# Tuning an antibody Fv against a GDSL-type esterase/lipase

The target was a GDSL-type esterase/lipase family protein from Neobacillus.

Target sequence: MDQVQTAFSNNLQDISGRIHTLNPYATIIFLELYNPLPPSTQIYPLADKLLPKWNLKIYEVANQYPSSVVVETTKVINGKRLDNLSPDGVHPNSAGYTAISEQMILQLKHQYRKQAV

Starting Fv, numbered sequentially along each chain (H: marks heavy and L: light, while target residues have no prefix): VH: EVQLQESGPSLVKPSQTLSLTCSVTGDSVTSQSRSWIRKFPGNKLEYMGYIFISGGTYYHPSLKSRISITRDTSKNQHYLQLSSVTTEDTATYYCANINGEYWGEGTLVTVSA VL: DIVLTQSPATLSVTPGDSVSLSCRASQSVGIRLHWYQQKSHESPRLLIKYASALNSGIPSRFSGSGSGTDFTLSINSVETEDFGMYFCQQNGSLPRTFGGGTKLEIK

The two are predicted to dock like this:
């Protein structure tokens, strides 16, 4: 687990660094990893315990880039919001993708409003 | 073991430039984004700015006309310069990595005639 | 700028008491809220990162909770080495800002 999380973090930092080198003014948009499982699911406690550790790595890499945004997908895509999940119970449906897009736009507006002032 | 240490003058006259050095040991200065923070009398903390892994910078808007943060990878150091200082710049100055896991000991800089 | 309001300003306790310190942000910062301890003549020490993650080497009696605008640092059974200043700090929006601090002192 630690080796896989370290590799994930290193790869994410390498990709982000390459984007920044190509364009230092680019806004790098990261998305949270979400848990699609309903809370009643038997393996939910394990997923609920592990996923925040992966998201922490995303936030720590994003923090290296001041114009980055981490979209809070976990607020809108989760096992408590089945109306945003496709029938497979994992992928967003049309409403789910709309909710992610709206969250992204909200967070981008807050980011650029501060910079424009 | 990662260690950060600030160095520079403890007394600076008004209108002069405050120059501080952060020496990094146990880590490369370019392995993380680096920051400067100051603590005013009365326990108010302020992030002054950062130098990112790429070498780009961000400065607090109130300081951006008089602040410069740079680094020297061969010396494994990064630097703060604050020009045109006044007595209101009297503070304890810290360097830290941007995620806040490592801080220098801090250095008190007094701006006085 | 996001203003972080910490309360109470001072908290007087006896070792062994359990306490909670509050930090309220003027706008949502998501989970990008961190807690620092600073004792007299020392540098800030990161306790809790990203609202609830314990930093390496920090005793488990410290914990953090909250998201958005309301955050809490809890200390279960305060020890004598815990007295000092506690600051919250956000990096959800630039510029990054600190709260005004809570002083934890012996009763």
């Amino acid at each position: 687990m630690d080796q896989v999380q370290t590799a994930f973090s290193n790869n994410l930092q390498d990709i982000s660094g390459r984007i920044h080198t190509l364009n230092p003014y680019a806004t790098i948009i990261f998305l949270e990893l979400y848990n699609p499982l309903p809370p009643s699911t038997q393996i939910y406690p394990l997923a609920d315990k592990l996923l925040p550790k992966w998201n922490l790595k995303i936030y720590e890499v994003a923090n290296q880039y001041p114009s980055s945004v981490v979209v809070e997908t976990t607020k809108v895509i989760n096992g408590k919001r089945l109306d945003n999940l496709s029938p497979d119970g994992v992928h967003p449906n049309s409403a789910g993708y709309t909710a992610i897009s709206e969250q992204m736009i909200l967070q981008l507006k807050h980011q650029y409003r501060k910079q424009a002032v | 073991e990662v260690q950060l240490q600030e160095s520079g003058p403890s007394l600076v006259k008004p209108s002069q430039t405050l120059s501080l050095t952060c020496s990094v040991t146990g880590d490369s200065v370019t392995s993380q984004s680096r920051s400067w923070i100051r603590k005013f009398p009365g326990n108010k903390l302020e992030y002054m700015g950062y130098i990112f892994i790429s070498g780009g910078t961000y400065y607090h808007p109130s300081l951006k006309s008089r602040i410069s943060i740079t680094r020297d990878t061969s010396k494994n150091q990064h630097y703060l310069q604050l020009s045109s200082v006044t007595t209101e710049d009297t503070a304890t100055y810290y360097c830290a990595n941007i995620n806040g896991e490592y801080w220098g000991e801090g250095t008190l800089v007094t701006v006085s005639a | 700028d996001i203003v972080l309001t910490q309360s109470p300003a001072t908290l007087s306790v006896t070792p062994g008491d359990s306490v909670s310190l509050s930090c309220r942000a003027s706008q949502s910062v998501g989970i990008r809220l961190h807690w620092y301890q600073q004792k007299s003549h020392e540098s800030p020490r990161l306790l809790i990162k990203y609202a609830s993650a314990l930093n390496s080497g920090i005793p488990s009696r410290f914990s953090g909770s909250g998201s958005g605008t309301d955050f809490t640092l809890s200390i279960n059974s305060v020890e004598t080495e815990d007295f000092g200043m506690y600051f919250c700090q956000q990096n959800g929006s630039l510029p990054r800002t600190f709260g005004g601090g809570t002083k934890l002192e012996i009763k």

Every structure and binding outcome here was predicted by computation, and none was measured.

## The helical face around Tyr59 and Gln64

The first design changed L:Arg32 to Asp. If the binder took on this mutation, its engagement with the target was predicted to be severely impaired. The arginine had rested against Tyr59, and with aspartate the complex could not be modelled reliably. A long, positive side chain can lie along an aromatic ring, and a short, negative one was probably a poor substitute.

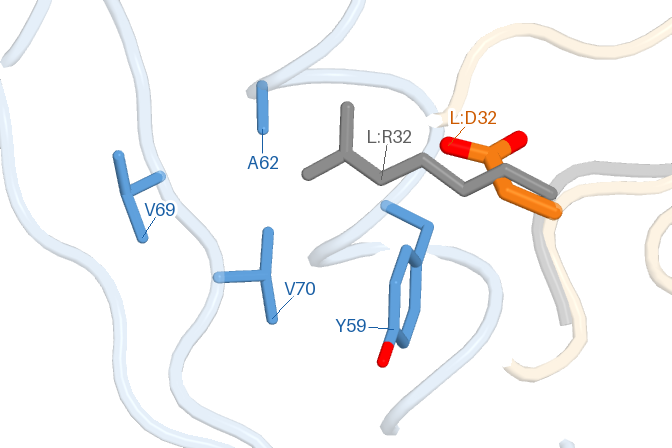
L:Arg32 to Asp overlaid on the earlier pose near Tyr59 and Ala62, with the old side chain gray, the new one orange and target residues blue. Here and below, any dashes link polar atoms that lie close in one sampled model; the description keeps to bonds found in a majority of the models.

Basically, changing H:Ser33 to Phe and H:Ser54 to Leu pushed predicted binding far downward. H:Ser33 had hydrogen-bonded to the side chain and backbone of Gln64, and H:Ser54 to His20. The variant had no dependable binding mode. Replacing small hydroxyl groups with hydrophobic bulk may have cost polar contacts and crowded the site, though neither mutation could be blamed individually here.

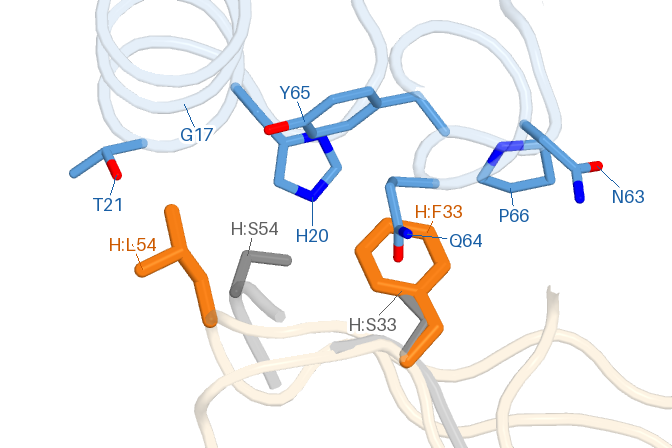
H:Ser33 to Phe and H:Ser54 to Leu overlaid on the earlier pose near His20, Gln64 and Pro66.

The next design paired H:Asn99 to Thr with L:Tyr50 to Trp. Against the best design so far, still the starting one, its modelled binding was much weaker. H:Asn99 had hydrogen-bonded to Asn63, while L:Tyr50 had lain across Leu56, Tyr59 and Glu60 and bonded to the Tyr59 backbone. Threonine may have been too short or tryptophan too wide, but no trustworthy structure emerged to decide between them.

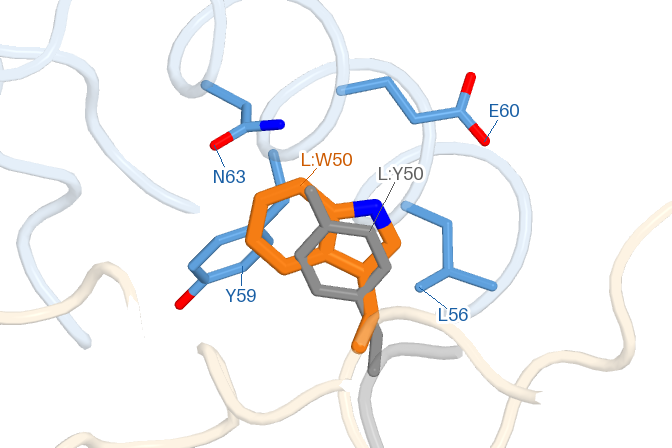
L:Tyr50 to Trp beside Leu56, Tyr59, Glu60 and Asn63.

With H:Ser54 to Met alone, computed binding worsened sharply. This CDR-H2 serine had sat against His20 and hydrogen-bonded to it, and the variant could not be placed with confidence. Like the earlier leucine, methionine is larger and lacks a hydroxyl, which suggested that the position suited a small polar residue.

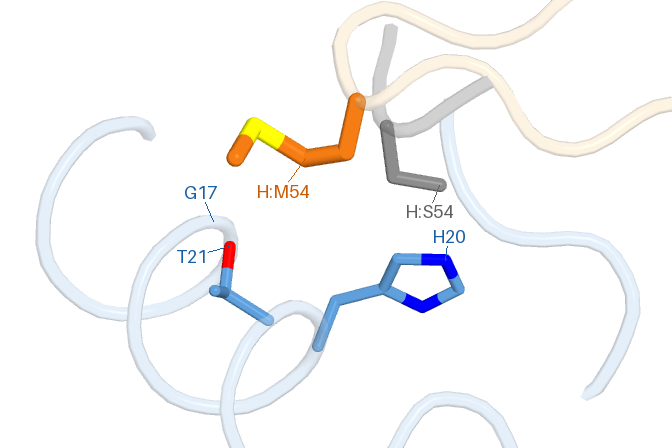
H:Ser54 to Met beside Gly17, His20 and Thr21.

## The patch at Leu56 and Glu60

The thing to know about L:Lys49 to Tyr with L:Tyr50 to Glu was that the pair greatly weakened the predicted interaction. L:Lys49, a framework residue just before CDR-L2, had formed a salt bridge with Glu60. The mutations removed that positive charge and put a negative one next door, plausibly turning attraction into repulsion, although the resulting complex was too uncertain to show it.

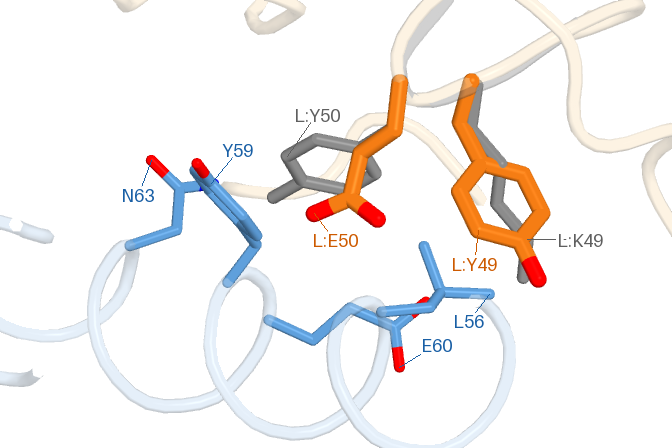
L:Lys49 to Tyr and L:Tyr50 to Glu overlaid on the earlier pose near Leu56, Tyr59 and Glu60.

If the binder took on L:Tyr50 to Met, its engagement was expected to be roughly preserved. Methionine still covered Leu56 and Tyr59 but gave up Glu60 and the bond to the Tyr59 backbone. Elsewhere, H:Ile98 settled against Asn63, L:Ile31 left Tyr59, and L:Asn91 and L:Arg96 lost hydrogen bonds to Asn63. Hydrophobic packing therefore seemed to matter more here than the tyrosine hydroxyl. The mutation was not kept.

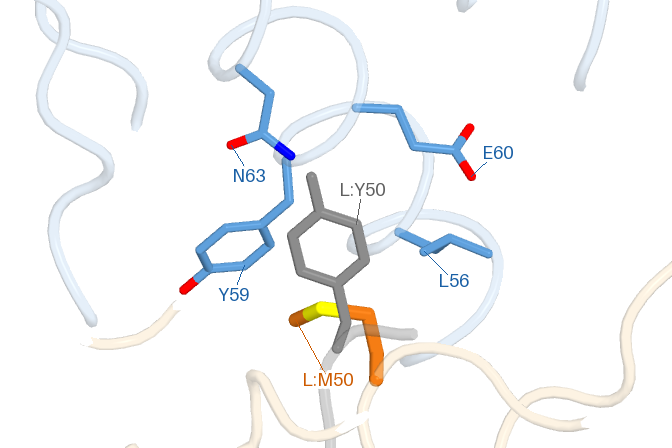
L:Tyr50 to Met beside Leu56, Tyr59, Glu60 and Asn63.

## Charged target residues and their surroundings

In essence, L:Ser28 to Gly with L:Ser93 to Lys left predicted binding about where it was. Neither serine nor glycine at L:28 made a lasting contact. L:Ser93 had only grazed Lys114, whereas the lysine lay against His110 and Arg113, close to the arginine's positive charge. Added packing and repulsion may have cancelled, and the starting design was retained.

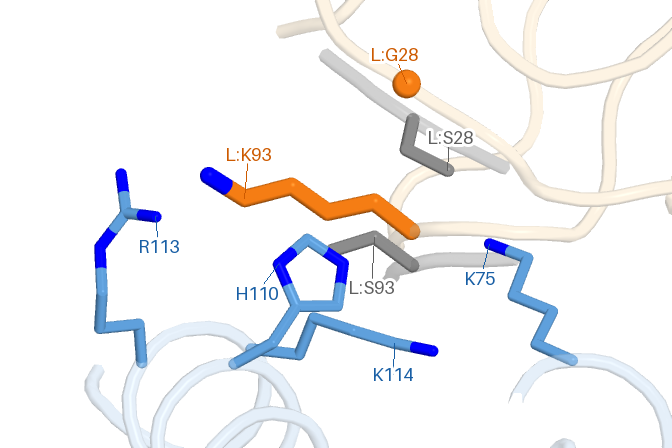
L:Ser28 to Gly and L:Ser93 to Lys with His110, Arg113 and Lys114.

Another design combined H:Ile98 to Leu with L:Gly30 to Ser. Compared with the best design so far, it was predicted to bind far more weakly. H:Ile98 had merely brushed Asn63 and Gln64, as L:Gly30 had Glu72, yet the variant found no convincing placement. Such faint contacts did not explain so large a loss.

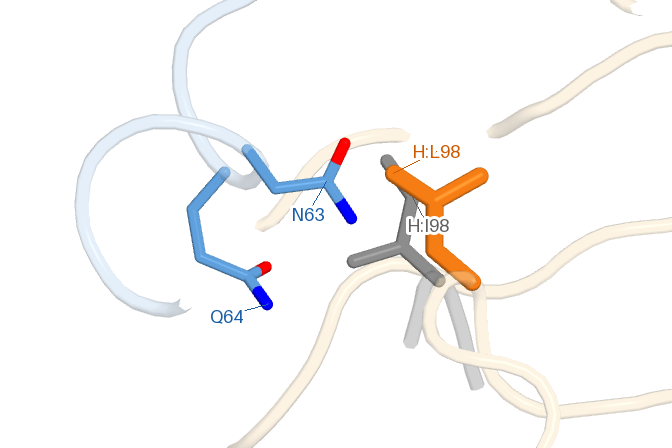
H:Ile98 to Leu beside Asn63 and Gln64.

Modelled binding with L:Lys49 to Ile worsened greatly. Isoleucine cannot form the salt bridge that lysine had made with Glu60, and no reliable complex was obtained. Because this mutation came alone, it gave more direct support to the idea that Glu60 needed a positive partner.

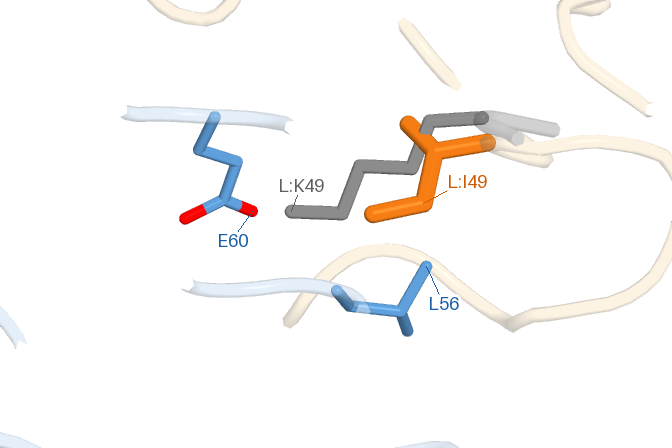
L:Lys49 to Ile beside Leu56 and Glu60.

The main point about L:Gly30 to Arg was that it weakened the computed interaction, though less drastically than the earlier losses. The CDR-L1 glycine had been just within reach of Glu72. Arginine could in principle pair with that acid, but no well-defined arrangement supported this. Taken with the serine variant, the result hinted that the loop needed glycine's small size or backbone freedom.

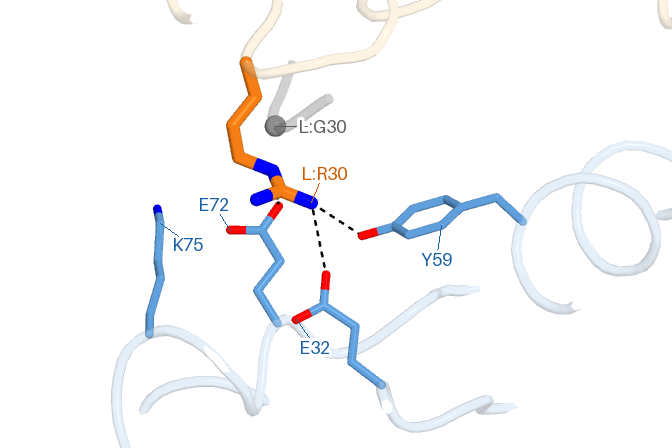
L:Gly30 to Arg with Glu32, Tyr59, Glu72 and Lys75.

## The light-chain loops at Tyr59 and Asn63

If the binder took on H:Ser31 to Leu, L:Ile31 to Leu and L:Tyr50 to Trp together, its engagement was predicted to be badly impaired. H:Ser31 had made no consistent contact, while both light-chain residues had leaned on Tyr59. The new contacts could not be established. Tryptophan at L:50 had again accompanied a large loss, making its bulk a suspect, but it was never tried alone.

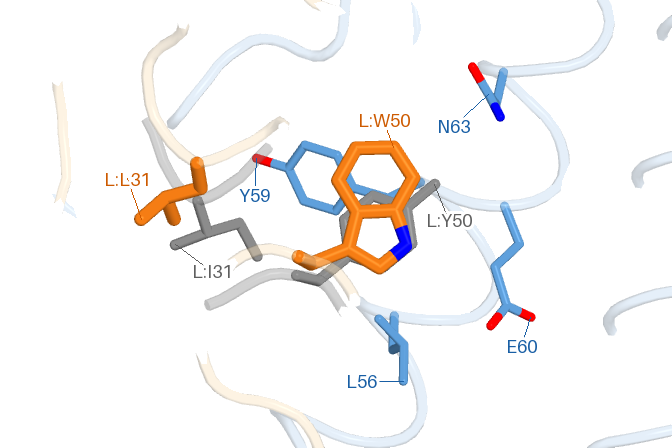
L:Ile31 to Leu and L:Tyr50 to Trp beside Leu56, Tyr59 and Glu60.

Basically, L:Arg96 to Lys pushed predicted binding upward. The CDR-L3 arginine had hydrogen-bonded to both the side chain and the backbone of Asn63, and in this model lysine kept only the side-chain interaction. The contacts thus did not account for the gain, though a slimmer positive group may have fitted more easily. This became the best design so far.

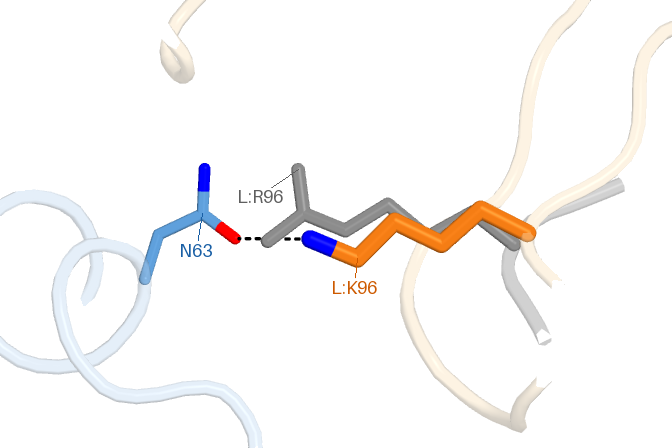
L:Arg96 to Lys beside Asn63.

The next design added L:Asn91 to Tyr. Against the best design so far, its computed binding was much weaker. The asparagine had hydrogen-bonded to Asn63, and the tyrosine variant had no credible docked arrangement. With L:Lys96 also reaching for Asn63, there was probably little room for an aromatic ring, and L:Asn91 stayed.

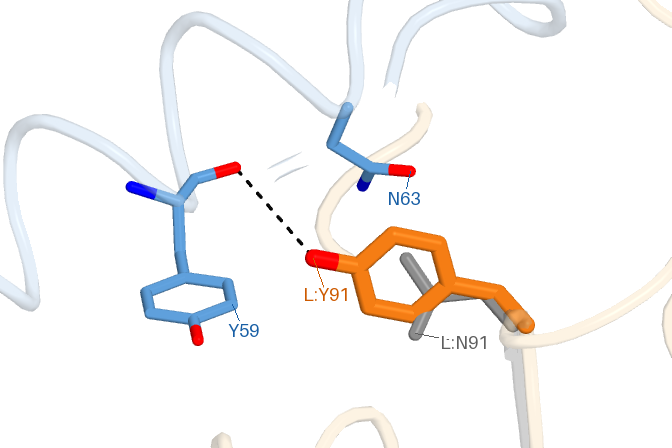
L:Asn91 to Tyr beside Tyr59 and Asn63.

With L:Lys49 to Met and L:Lys96 to Leu, predicted binding worsened steeply. L:Lys49 had lain against Leu56 and formed its salt bridge with Glu60, while L:Lys96 had hydrogen-bonded to Asn63. Neither replacement could supply those polar interactions, a likely reason that the binder's placement became uncertain. The loss could not be divided between the mutations, and both lysines were kept.

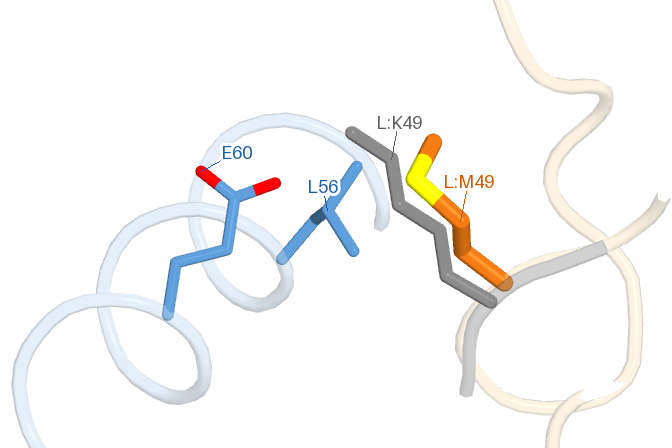
L:Lys49 to Met beside Leu56 and Glu60.

## The helix end at Gln64 and Pro66

The thing to know about H:Gly56 to Ser with L:Pro95 to Asn was that the pair strengthened the modelled interaction. The glycine had made no regular contact, and the serine only skimmed Pro66. Position L:95 had no steady contact before or after, but its neighbour L:Leu94 now rested on Pro66. Replacing proline may have let CDR-L3 adjust, although neither mutation was tested separately. Both were carried forward alongside L:Lys96.

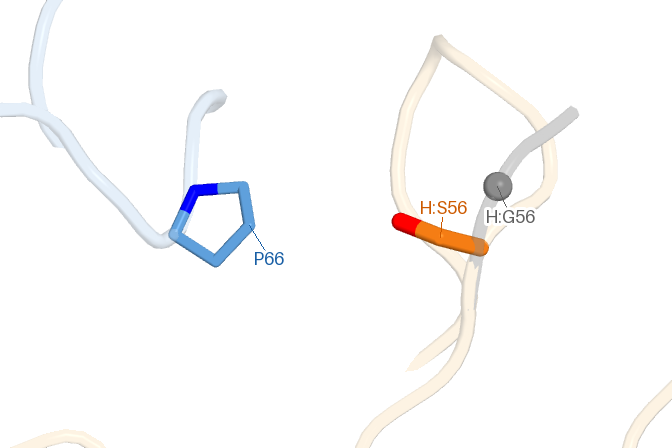
H:Gly56 to Ser beside Pro66.

If the binder then took on H:Phe52 to Val, L:Arg32 to Lys and L:Leu94 to Gly, its engagement was expected to be enhanced. The phenylalanine had contacted Pro66, whereas valine lay against Gln64. Lysine maintained arginine's packing with Tyr59, and glycine gave up leucine's contact with Pro66.

The binder also shifted on the target. H:Tyr50 came to rest on Gln64 and bonded to its backbone, H:Ile53 moved from Gln64 to Gln13, and H:Ser33 lost its backbone-mediated bonds with Gln64. Smaller side chains may have allowed this reseating, but no single mutation could be credited. All three were kept.

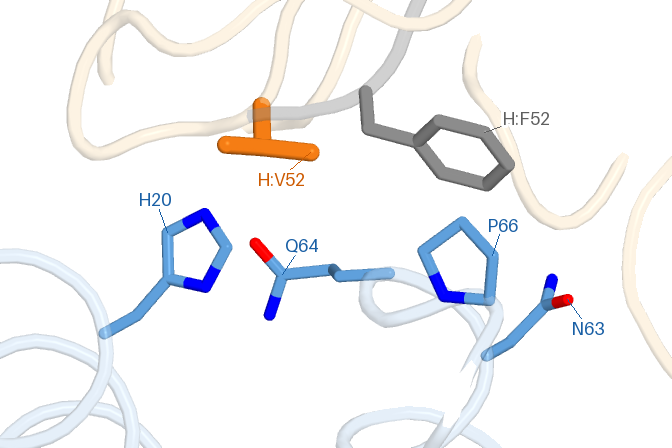
H:Phe52 to Val with His20, Asn63, Gln64 and Pro66.

## The interface as a whole

That last design was the best overall, with a confidently modelled interface and predicted binding far better than at the start. It carried H:Phe52 to Val, H:Gly56 to Ser, L:Arg32 to Lys, L:Leu94 to Gly, L:Pro95 to Asn and L:Arg96 to Lys.

Final sequence: VH: EVQLQESGPSLVKPSQTLSLTCSVTGDSVTSQSRSWIRKFPGNKLEYMGYIVISGSTYYHPSLKSRISITRDTSKNQHYLQLSSVTTEDTATYYCANINGEYWGEGTLVTVSA VL: DIVLTQSPATLSVTPGDSVSLSCRASQSVGIKLHWYQQKSHESPRLLIKYASALNSGIPSRFSGSGSGTDFTLSINSVETEDFGMYFCQQNGSGNKTFGGGTKLEIK

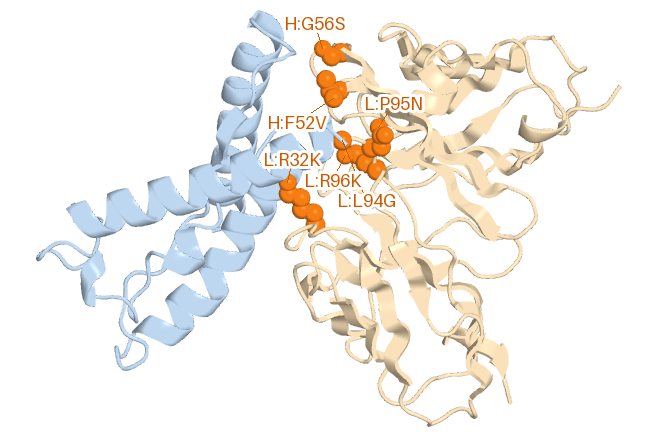
The whole final complex, with the target pale blue, the binder pale orange and side chains that differ from the start as orange spheres.

The predictions favored a binder centred on the target's helical stretch from Leu56 to Gln64. Glu60 called for a positive partner, supplied by L:Lys49. Leu56 and Tyr59 suited hydrophobic cover from tyrosine or methionine at L:50, and Tyr59 also took L:Ile31 and a long, positive side chain at L:32. Asn63 suited hydrogen-bonding partners: H:Asn99, L:Asn91 and L:Lys96, which also reached its backbone in the final model.

Gln64 was held by hydrogen bonds from H:Ser33 and H:Tyr50, with packing from H:Val52 and H:Ile98. His20 ended up bonded to the hydroxyl-bearing H:Ser56 and H:Tyr58 in place of H:Ser54.

Single mutations argued against an acid at L:32, a hydrophobic replacement for L:Lys49, and larger residues at H:54, L:30 or L:91. Tryptophan at L:50 and phenylalanine at H:33 were suspect only from combined changes. Overall, the predictions favored keeping the positive charges and polar partners that faced the helix, without adding bulk around them.